# Nanobody replacements against a putative DrsE domain protein

The target is a bacterial putative DrsE domain protein: MKKFLFILTNQPYNGTDNAYNALRLAKTLKEKGEEVRIFLMNNAVDLARNSTKKPENYDVDLVAMLKELYASGAMLKVCGSCQTRCGLHAGEPYFEAEVKGSMDILSEWVRQCDQAMTF

The starting binder is a nanobody, numbered sequentially along its chain: DVQLVESGGGLVQPGGSLRLSCAASGFTSSIYIMGWFRQAPGKEREFIGAISWSSGKTWYAYSEKGRFTISRDNSKNTLYLQMNSLRPEDTAVYYCAAILRKRGLRERTAYWGQGTLVTVSS

This is the structural model for those sequences.
């Protein structure tokens, strides 16, 4: 079992499939029996906020995908310092307080994982 | 061995309600998260919602739209799903999942039940 770190940095629903492809790959690797760790930073922290809603023109619920991964065993941490400054919903709480993370946690995960990928 | 046993499924008419249960047993470490998923025939498994076992805080998939409520009974290690205003598109096998707090490298392995069938049909 290998350990895969996904670092997400981009705003969800930003007109690209950046977040979708990251979450889809994470889900696929987890289904293949690999360990998945997801760290959200920059504007990607909006994926962890209940205030982020799927737009009508988008056919995939990215927040639901993230929550599914978390509830099925993926590790999730979300940059604590980004909470007040980043994303369209800056200042809003994350859906679960235990997911608050730090640069210390990210550095540990970078050192522990077999591969790290930034999206 | 960790066991998750779902119950409460069955045939219900549109507009009806069902309460599903998931009893957890056989674990040596504490439960961290429990959640509900479903899979309709020919479709991918869909997340419904989950609960943090210690705090009792819940979160739901956006598409759930407020008809379903997750709760737990810590003394019985049992997770519940209250489903109201059921529709034919809610027909699926409903699964519970549990994530245990473990020391070391395996703390993120999910355990799954065998599922309970819910059929919504007139």
């Amino acid at each position: 079992m290998k350990k895969f770190l996904f670092i997400l940095t981009n705003q969800p629903y930003n007109g690209t499939d950046n977040a979708y492809n990251a979450l889809r790959l994470a889900k696929t690797l987890k289904e293949k029996g690999e360990e998945v760790r997801i760290f959200l930073m920059n504007n990607a922290v909006d994926l962890a906020r209940n205030s982020t809603k799927k737009p009508e023109n988008y056919d995939v619920d990215l927040v639901a995908m993230l929550k599914e991964l978390y509830a099925s065993g993926a590790m999730l941490k979300v940059c604590g310092s980004c909470q007040t400054r980043c994303g369209l919903h800056a200042g809003e709480p994350y859906f679960e307080a235990e997911v608050k993370g730090s640069m210390d946690i990210l550095s540990e995960w970078v050192r522990q994982c077999d591969q790290a990928m930034t999206f | 061995d960790v066991q998750l046993v779902e119950s409460g499924g069955g045939l219900v008419q549109p507009g009806g309600s069902l309460r599903l249960s998931c009893a957890a047993s056989g674990f040596t470490s504490s439960i961290y998260i429990m959640g509900w998923f479903r899979q309709a025939p020919g479709k991918e498994r869909e997340f419904i919602g989950a609960i943090s076992w210690s705090s009792g805080k819940t979160w739901y998939a956006y598409s759930e739209k407020g008809r379903f409520t997750i709760s737990r009974d810590n003394s019985k290690n049992t997770l519940y799903l209250q489903m109201n205003s059921l529709r034919p598109e809610d027909t699926a096998v409903y699964y519970c999942a549990a994530i245990l707090r473990k020391r070391g490298l395996r703390e993120r392995t999910a355990y799954w039940g065998q599922g309970t069938l819910v059929t919504v049909s007139s």

All structures and binding effects here are model predictions, so experiments might show something different.

## Round 1: serine 54 to arginine

Problem: Is predicted binding tighter or looser after changing the binder's serine 54 to arginine?

Solution: Neither, really. In this CDR2 position, both side chains only graze target Glu98, and the added positive charge forms no salt bridge. The starting design remains the running best.

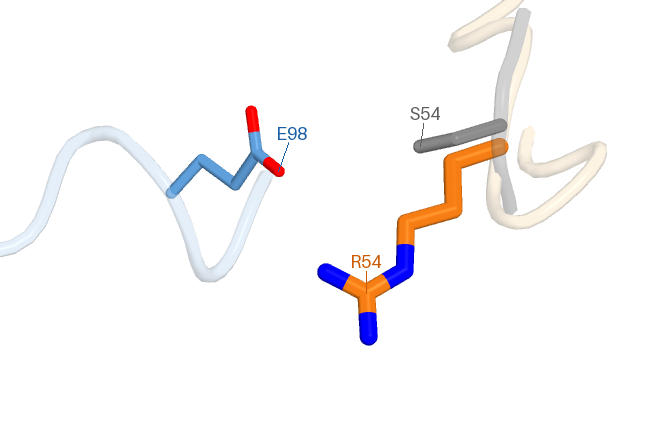
Serine 54 to arginine near target Glu98, with the old side chain gray, the new one orange and the target blue. Only one of the repeated predictions is pictured each time, with dashes for its possible hydrogen bonds; the description keeps to bonds found in a majority of the models.

## Round 2: tyrosine 32 to tryptophan

Problem: Relative to the running best, is the tyrosine 32 to tryptophan variant predicted to bind more tightly or more loosely?

Solution: More loosely, so it is dropped. Tyr32 in CDR1 hydrogen-bonds to target Tyr70 and Glu98, whereas the variant cannot be placed reliably. Tryptophan's bulk or its lack of a hydroxyl may be responsible.

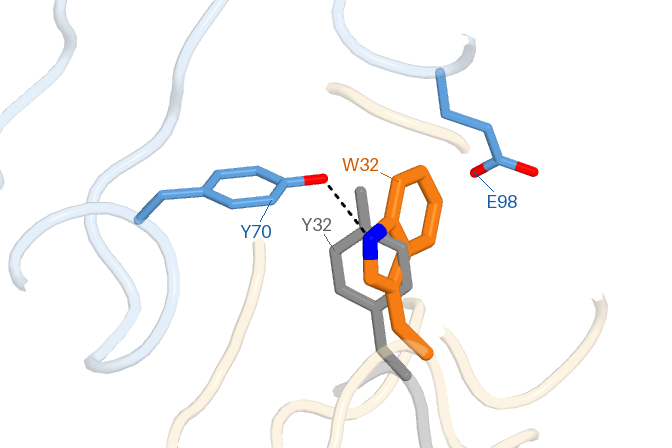
Tyrosine 32 to tryptophan, with target Tyr70 and Glu98.

## Round 3: serine 55 to arginine, arginine 108 to lysine

Problem: Do these two replacements strengthen the binder's predicted hold on the target?

Solution: No, modelled binding weakens, and neither is kept. Ser55 in CDR2 only brushes target Glu96, while Arg108 in CDR3 rests against target Gly73 and Met75. The variant has no dependable pose, and the two effects cannot be separated.

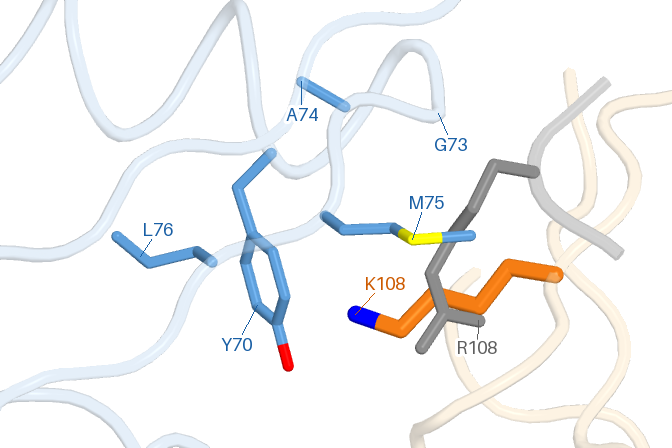
Arginine 108 to lysine, with target Gly73 and Met75.

## Round 4: isoleucine 99 to asparagine, arginine 108 to proline

Problem: Is this pair of replacements bad news for predicted binding?

Solution: Yes, and the running best stands. In CDR3, Ile99 covers target Ala71, Ser72 and Gly73, next to the patch under binder Arg108. The variant's placement is uncertain. Polar asparagine may suit this surface poorly, and proline may distort the loop.

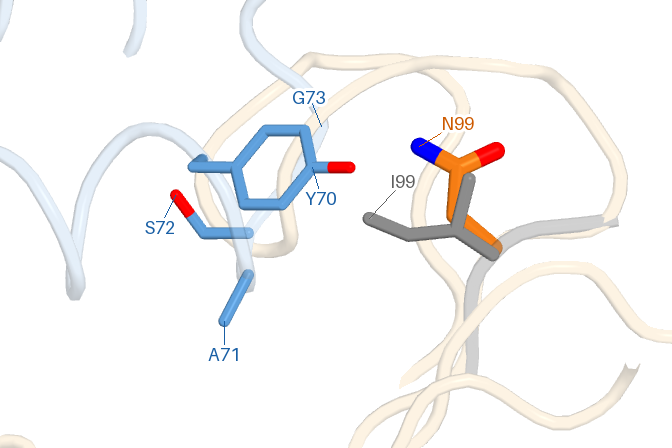
Isoleucine 99 to asparagine, overlaid on the earlier pose, with target Ala71, Ser72 and Gly73.

## Round 5: tryptophan 59 to glutamate

Problem: Is predicted binding gained or reduced with tryptophan 59 to glutamate?

Solution: Reduced, so tryptophan stays. Its broad ring in CDR2 lies against target Lys67, Tyr70 and Phe95. No reliable pose emerges with glutamate, which is probably too small and too polar for this largely aromatic patch.

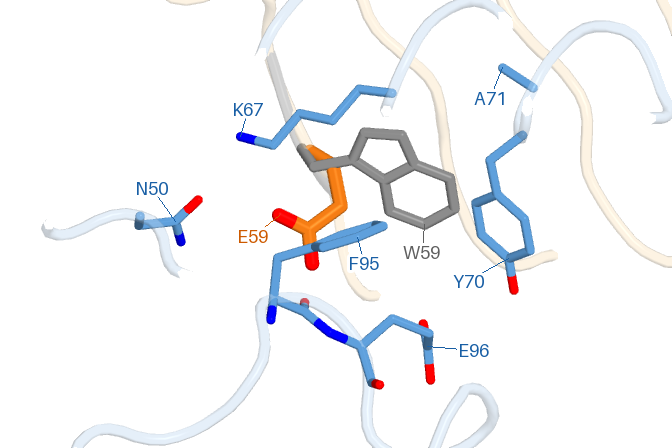
Tryptophan 59 to glutamate, overlaid on the earlier pose, with target Lys67, Tyr70 and Phe95.

## Round 6: tryptophan 59 to aspartate, isoleucine 99 to lysine, arginine 101 to glutamate

Problem: Would these three replacements make the binder better?

Solution: Probably not; it looks worse and is set aside. Two of the binder's hydrophobic contact residues become charged, and its Arg101, which forms a salt bridge with target Glu98, reverses charge. Any of these could hurt, and there is no trustworthy pose to inspect.

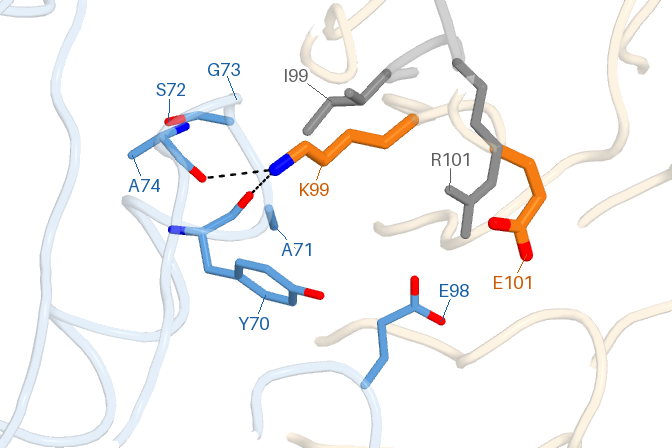
Isoleucine 99 to lysine and arginine 101 to glutamate, with target Ala71, Gly73 and Glu98.

## Round 7: serine 52 to arginine

Problem: Tighter or looser predicted binding after serine 52 to arginine?

Solution: Much tighter, and this becomes the running best. Ser52 in CDR2 hardly reaches target Glu96. Arginine forms a salt bridge with it, hydrogen-bonds to target Tyr70 and lies against target Glu98, while binder Trp59 also gains contact with target Glu96.

Arginine's reach and charge appear to suit this acidic patch. They seem to outweigh the loss of hydrogen bonds from binder Tyr32 and Lys57 and of the salt bridge from binder Arg101.

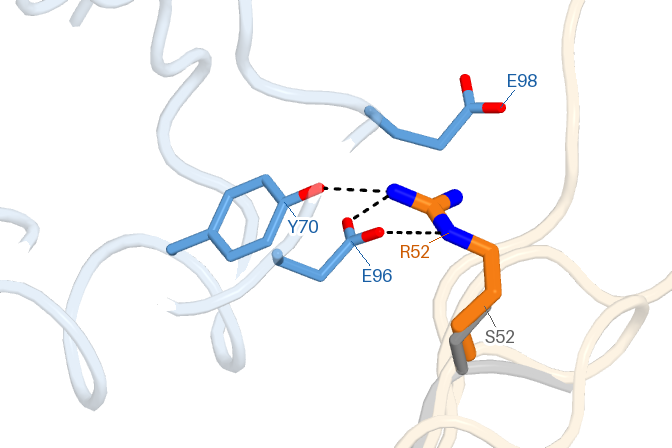
Serine 52 to arginine, with target Tyr70, Glu96 and Glu98.

## Round 8: isoleucine 33 to glycine, leucine 105 to tyrosine, alanine 110 to glutamate

Problem: Compared with the running best, is this variant predicted to be a tighter or a looser binder?

Solution: Far looser, so it is dropped. Glycine gives up the CDR1 contact with target Tyr70. In CDR3, Tyr105 gains contacts with target Lys77 and Glu98, while position 110 stays peripheral. The pose shifts and binder Arg52 leaves target Glu98, so the new contacts may come at the expense of more useful ones.

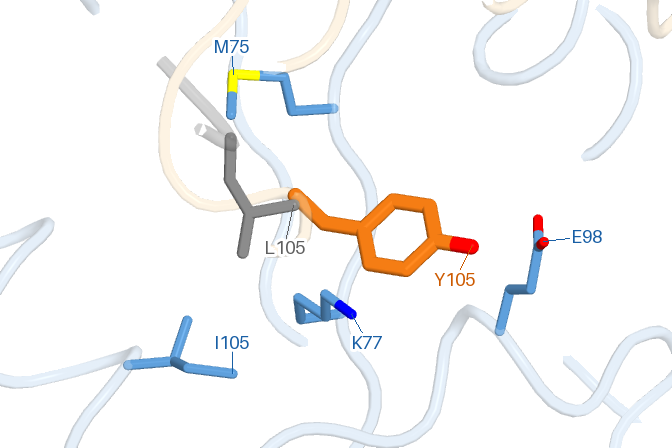
Leucine 105 to tyrosine, with target Met75, Lys77 and Glu98.

## Round 9: arginine 106 to asparagine, arginine 108 to glycine

Problem: Does replacing these two arginines strengthen the modelled grip?

Solution: No, predicted binding gets weaker, and both stay. Binder Arg106 skims residues including target Glu35 and Glu108, and binder Arg108 skims the stretch around target Gly73. Their shorter replacements reach less of the target. Losing positive charge near acidic residues may also contribute.

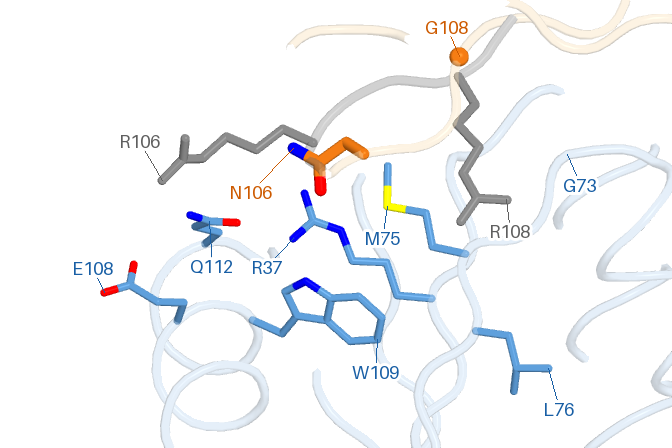
Arginine 106 to asparagine and arginine 108 to glycine, with target Gly73, Met75 and Glu108.

## Round 10: tyrosine 32 to phenylalanine

Problem: Is tyrosine 32 to phenylalanine bad news for computed affinity?

Solution: Yes, so tyrosine is retained. Phenylalanine packs against target Tyr70 and Glu98, where tyrosine only grazes the former. Binder Arg52 and Arg101 gain salt bridges to target Glu98, but Arg52 loses its hydrogen bond to target Tyr70. The hydroxyl, also absent in tryptophan, may help organize this polar network.

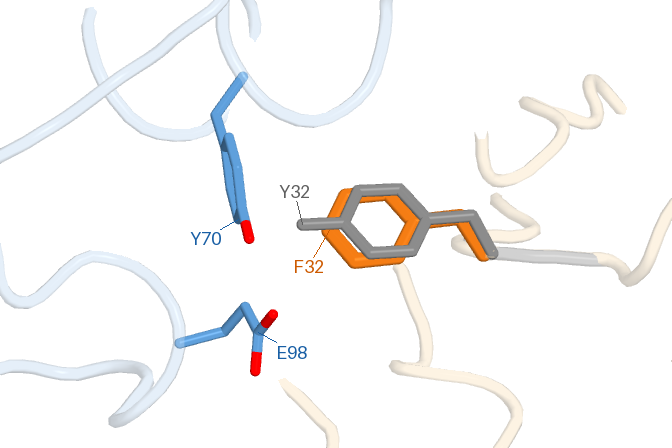
Tyrosine 32 to phenylalanine, with target Tyr70 and Glu98.

## Round 11: isoleucine 33 to leucine, arginine 106 to glycine

Problem: Is modelled binding gained or reduced with this pair?

Solution: Reduced, and neither is carried forward. Leucine only brushes target Tyr70, against which isoleucine packs, and glycine loses arginine's light contact with target Glu35 and Glu108. The pose moves, and binder Arg52 loses its hydrogen bond to target Tyr70. Either replacement could be responsible.

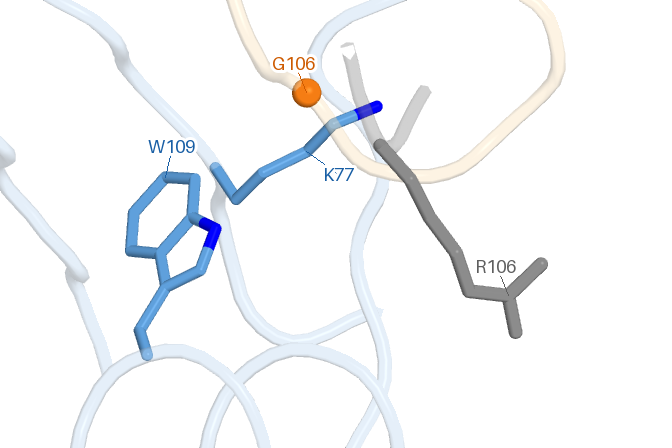
Arginine 106 to glycine, with the old binder overlaid on the new pose, near target Lys77 and Trp109.

## Round 12: isoleucine 33 to arginine, isoleucine 99 to asparagine, arginine 106 to glycine

Problem: Would this combination improve the binder?

Solution: Probably not; it looks far worse and is discarded. The two isoleucines cover the target from Tyr70 to Gly73, and the variant finds no convincing pose. Putting charged or polar groups at both positions plausibly spoils that packing, though no single effect is isolated.

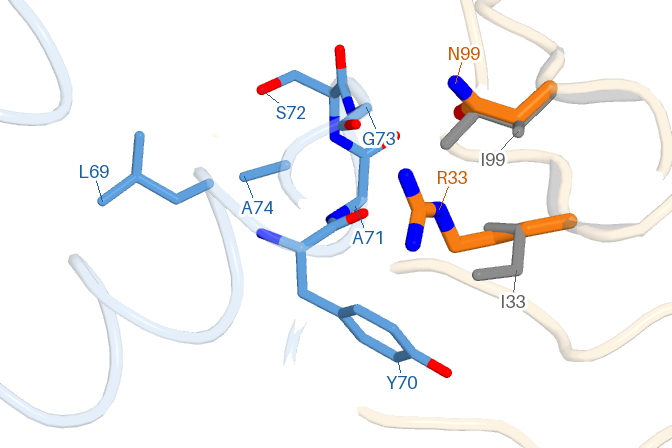
Isoleucine 33 to arginine and isoleucine 99 to asparagine, overlaid on the earlier pose, with target Leu69 through Ala74.

## Round 13: tryptophan 59 to tyrosine, leucine 105 to glutamate, arginine 106 to lysine

Problem: Is binding expected to be tighter or looser after these replacements?

Solution: Tighter, and all three enter the running best. Tyrosine keeps aromatic contact with target Tyr70 and Phe95 and hydrogen-bonds to target Glu96. Two marginal CDR3 positions now form salt bridges: binder Glu105 with target Lys77, and binder Lys106 with target Glu108. These may offset binder Glu105 sitting near the like-charged target Glu98, but the gain belongs to the set.

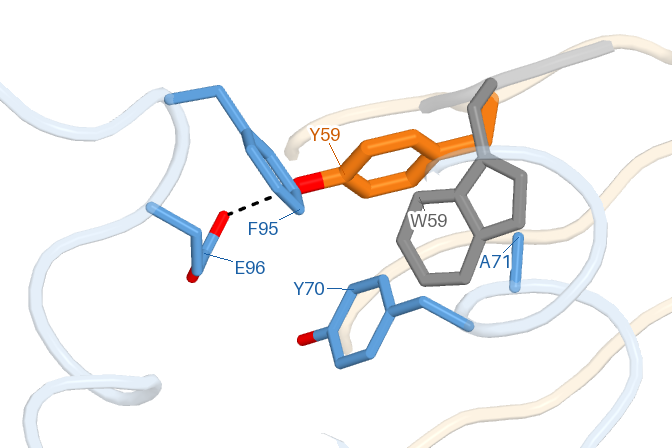
Tryptophan 59 to tyrosine, with the old binder overlaid on the new pose, near target Tyr70, Phe95 and Glu96.

## Round 14: arginine 108 to glycine

Problem: Relative to the running best, does arginine 108 to glycine give a tighter or a looser predicted binder?

Solution: Looser, so arginine stays. It hydrogen-bonds to the backbone of target Ala74 and rests on target Met75, which glycine scarcely reaches. Made alone, this replacement suggests that losing binder Arg108 also contributes to the results of rounds 3, 4 and 9.

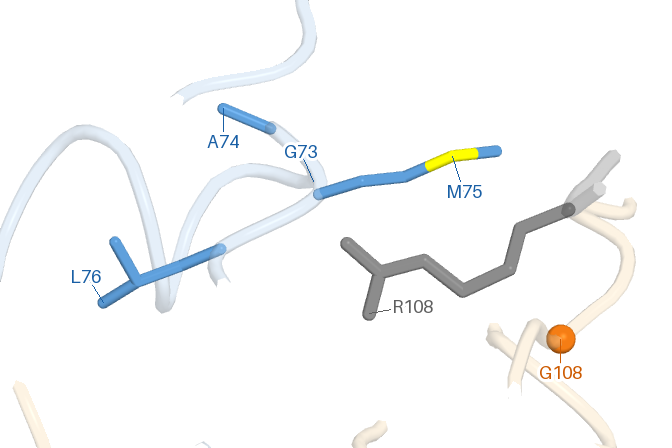
Arginine 108 to glycine, with target Ala74 and Met75.

## Round 15: isoleucine 33 to methionine, tyrosine 59 to tryptophan

Problem: Do these replacements strengthen how the binder holds the target?

Solution: Yes, predicted binding strengthens, giving a new running best. Binder position 33 moves its contact from target Ala71 to Tyr70, and the restored tryptophan spans target Lys67, Tyr70, Phe95 and Glu96. Framework Phe37, Glu44 and Phe47 regain contacts, though binder Tyr32 loses its hold on target Tyr70. Flexible methionine may fit well alongside the larger ring, but neither earns the credit alone.

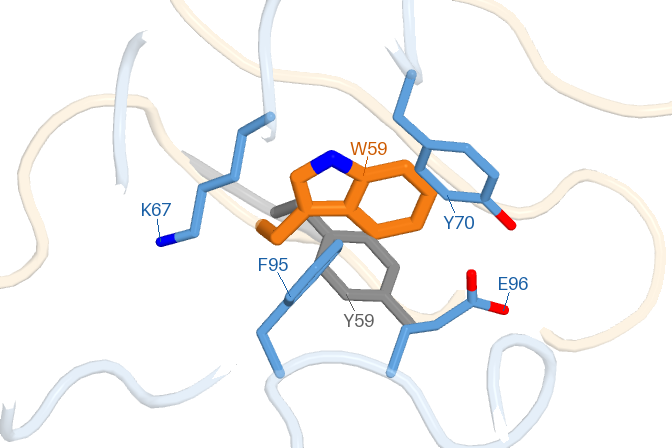
Tyrosine 59 to tryptophan, with the old binder overlaid on the new pose, near target Lys67, Tyr70, Phe95 and Glu96.

## Round 16: isoleucine 99 to threonine, glutamate 105 to leucine, arginine 108 to glycine

Problem: Are these CDR3 replacements bad news for predicted binding?

Solution: Yes, very bad news, and none is kept. Threonine only grazes target Gly73, where isoleucine packs. Glycine loses arginine's light contact with target Ala74, and binder position 105 has no lasting contact either way. Framework Tyr62 and Ser63 also lose contacts, suggesting that the disturbance spreads beyond CDR3.

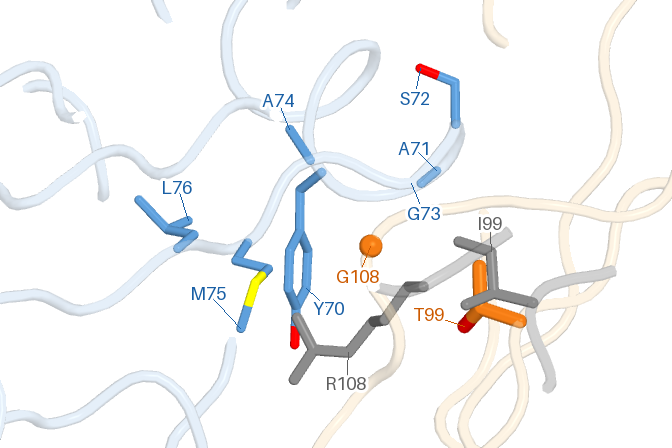
Isoleucine 99 to threonine and arginine 108 to glycine, with target Ala71, Gly73 and Met75.

## Round 17: glutamate 105 to leucine

Problem: Is computed binding gained or reduced with glutamate 105 to leucine alone?

Solution: Reduced, so glutamate stays. Neither side chain touches the target consistently, and the only loss is between binder Ser63 and target Asn50. The contacts do not really explain this result.

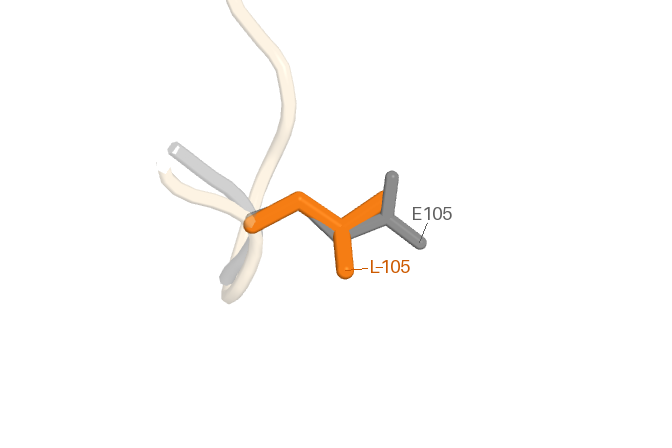
Glutamate 105 to leucine, with no target residue close enough to draw.

## Round 18: methionine 33 to tyrosine

Problem: Would methionine 33 to tyrosine make the binder better?

Solution: Probably not; it looks far worse, and methionine stays. Tyrosine keeps the packing against target Tyr70, adds a hydrogen bond to it and reaches target Glu96. However, binder Arg52 loses its own hydrogen bond to that tyrosine, and binder Trp59 loses contact with that glutamate. Despite gains elsewhere, the ring may be crowding its neighbors away from their partners.

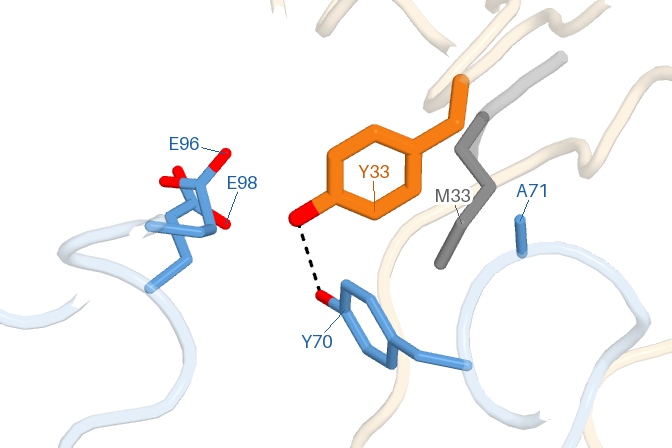
Methionine 33 to tyrosine, with target Tyr70, Glu96 and Glu98.

## The resulting design

The overall best comes from round 15 and is predicted to bind far better than the start. It differs from the starting binder by Met33, Arg52, Glu105 and Lys106.

Its sequence is: DVQLVESGGGLVQPGGSLRLSCAASGFTSSIYMMGWFRQAPGKEREFIGAIRWSSGKTWYAYSEKGRFTISRDNSKNTLYLQMNSLRPEDTAVYYCAAILRKRGEKERTAYWGQGTLVTVSS

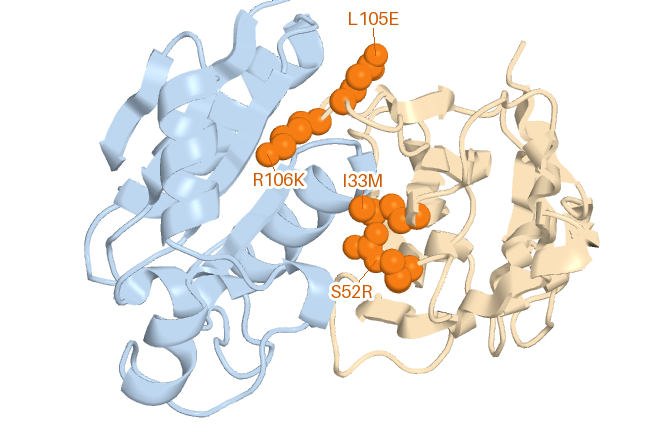
The whole final complex, with the target pale blue, the binder pale orange and side chains that differ from the start as orange spheres.

## What this target wants from a binder

The predictions favor a binder that surrounds target Tyr70 and engages nearby Glu96 and Glu98. A long, positive arginine at binder position 52 gives the clearest single gain. Around it, the favored binder has an aromatic ring at 59, tyrosine at 32 and a nonaromatic hydrophobic side chain at 33, with methionine and Trp59 the best pairing seen.

In CDR3, the predictions favor hydrophobic Ile99 against target Gly73 and arginine at 108 near target Met75. The best design also pairs Lys106 with target Glu108, and its Glu105 beats leucine for reasons the contacts leave unclear. The framework, never varied here, supplies further contacts: Phe37 and Phe47 lie on the target helix around Ala71, while binder Glu44 and Glu64 pair with target Lys27 and Lys53.

The predictions disfavor an acid at binder position 59, tyrosine at 33, loss of the hydroxyl at 32 and removal of the side chain at 108. Polar residues at 99 also fare poorly, though they appear only alongside other replacements. Added contacts are no guarantee of better predicted binding, especially when they disturb those of binder Arg52.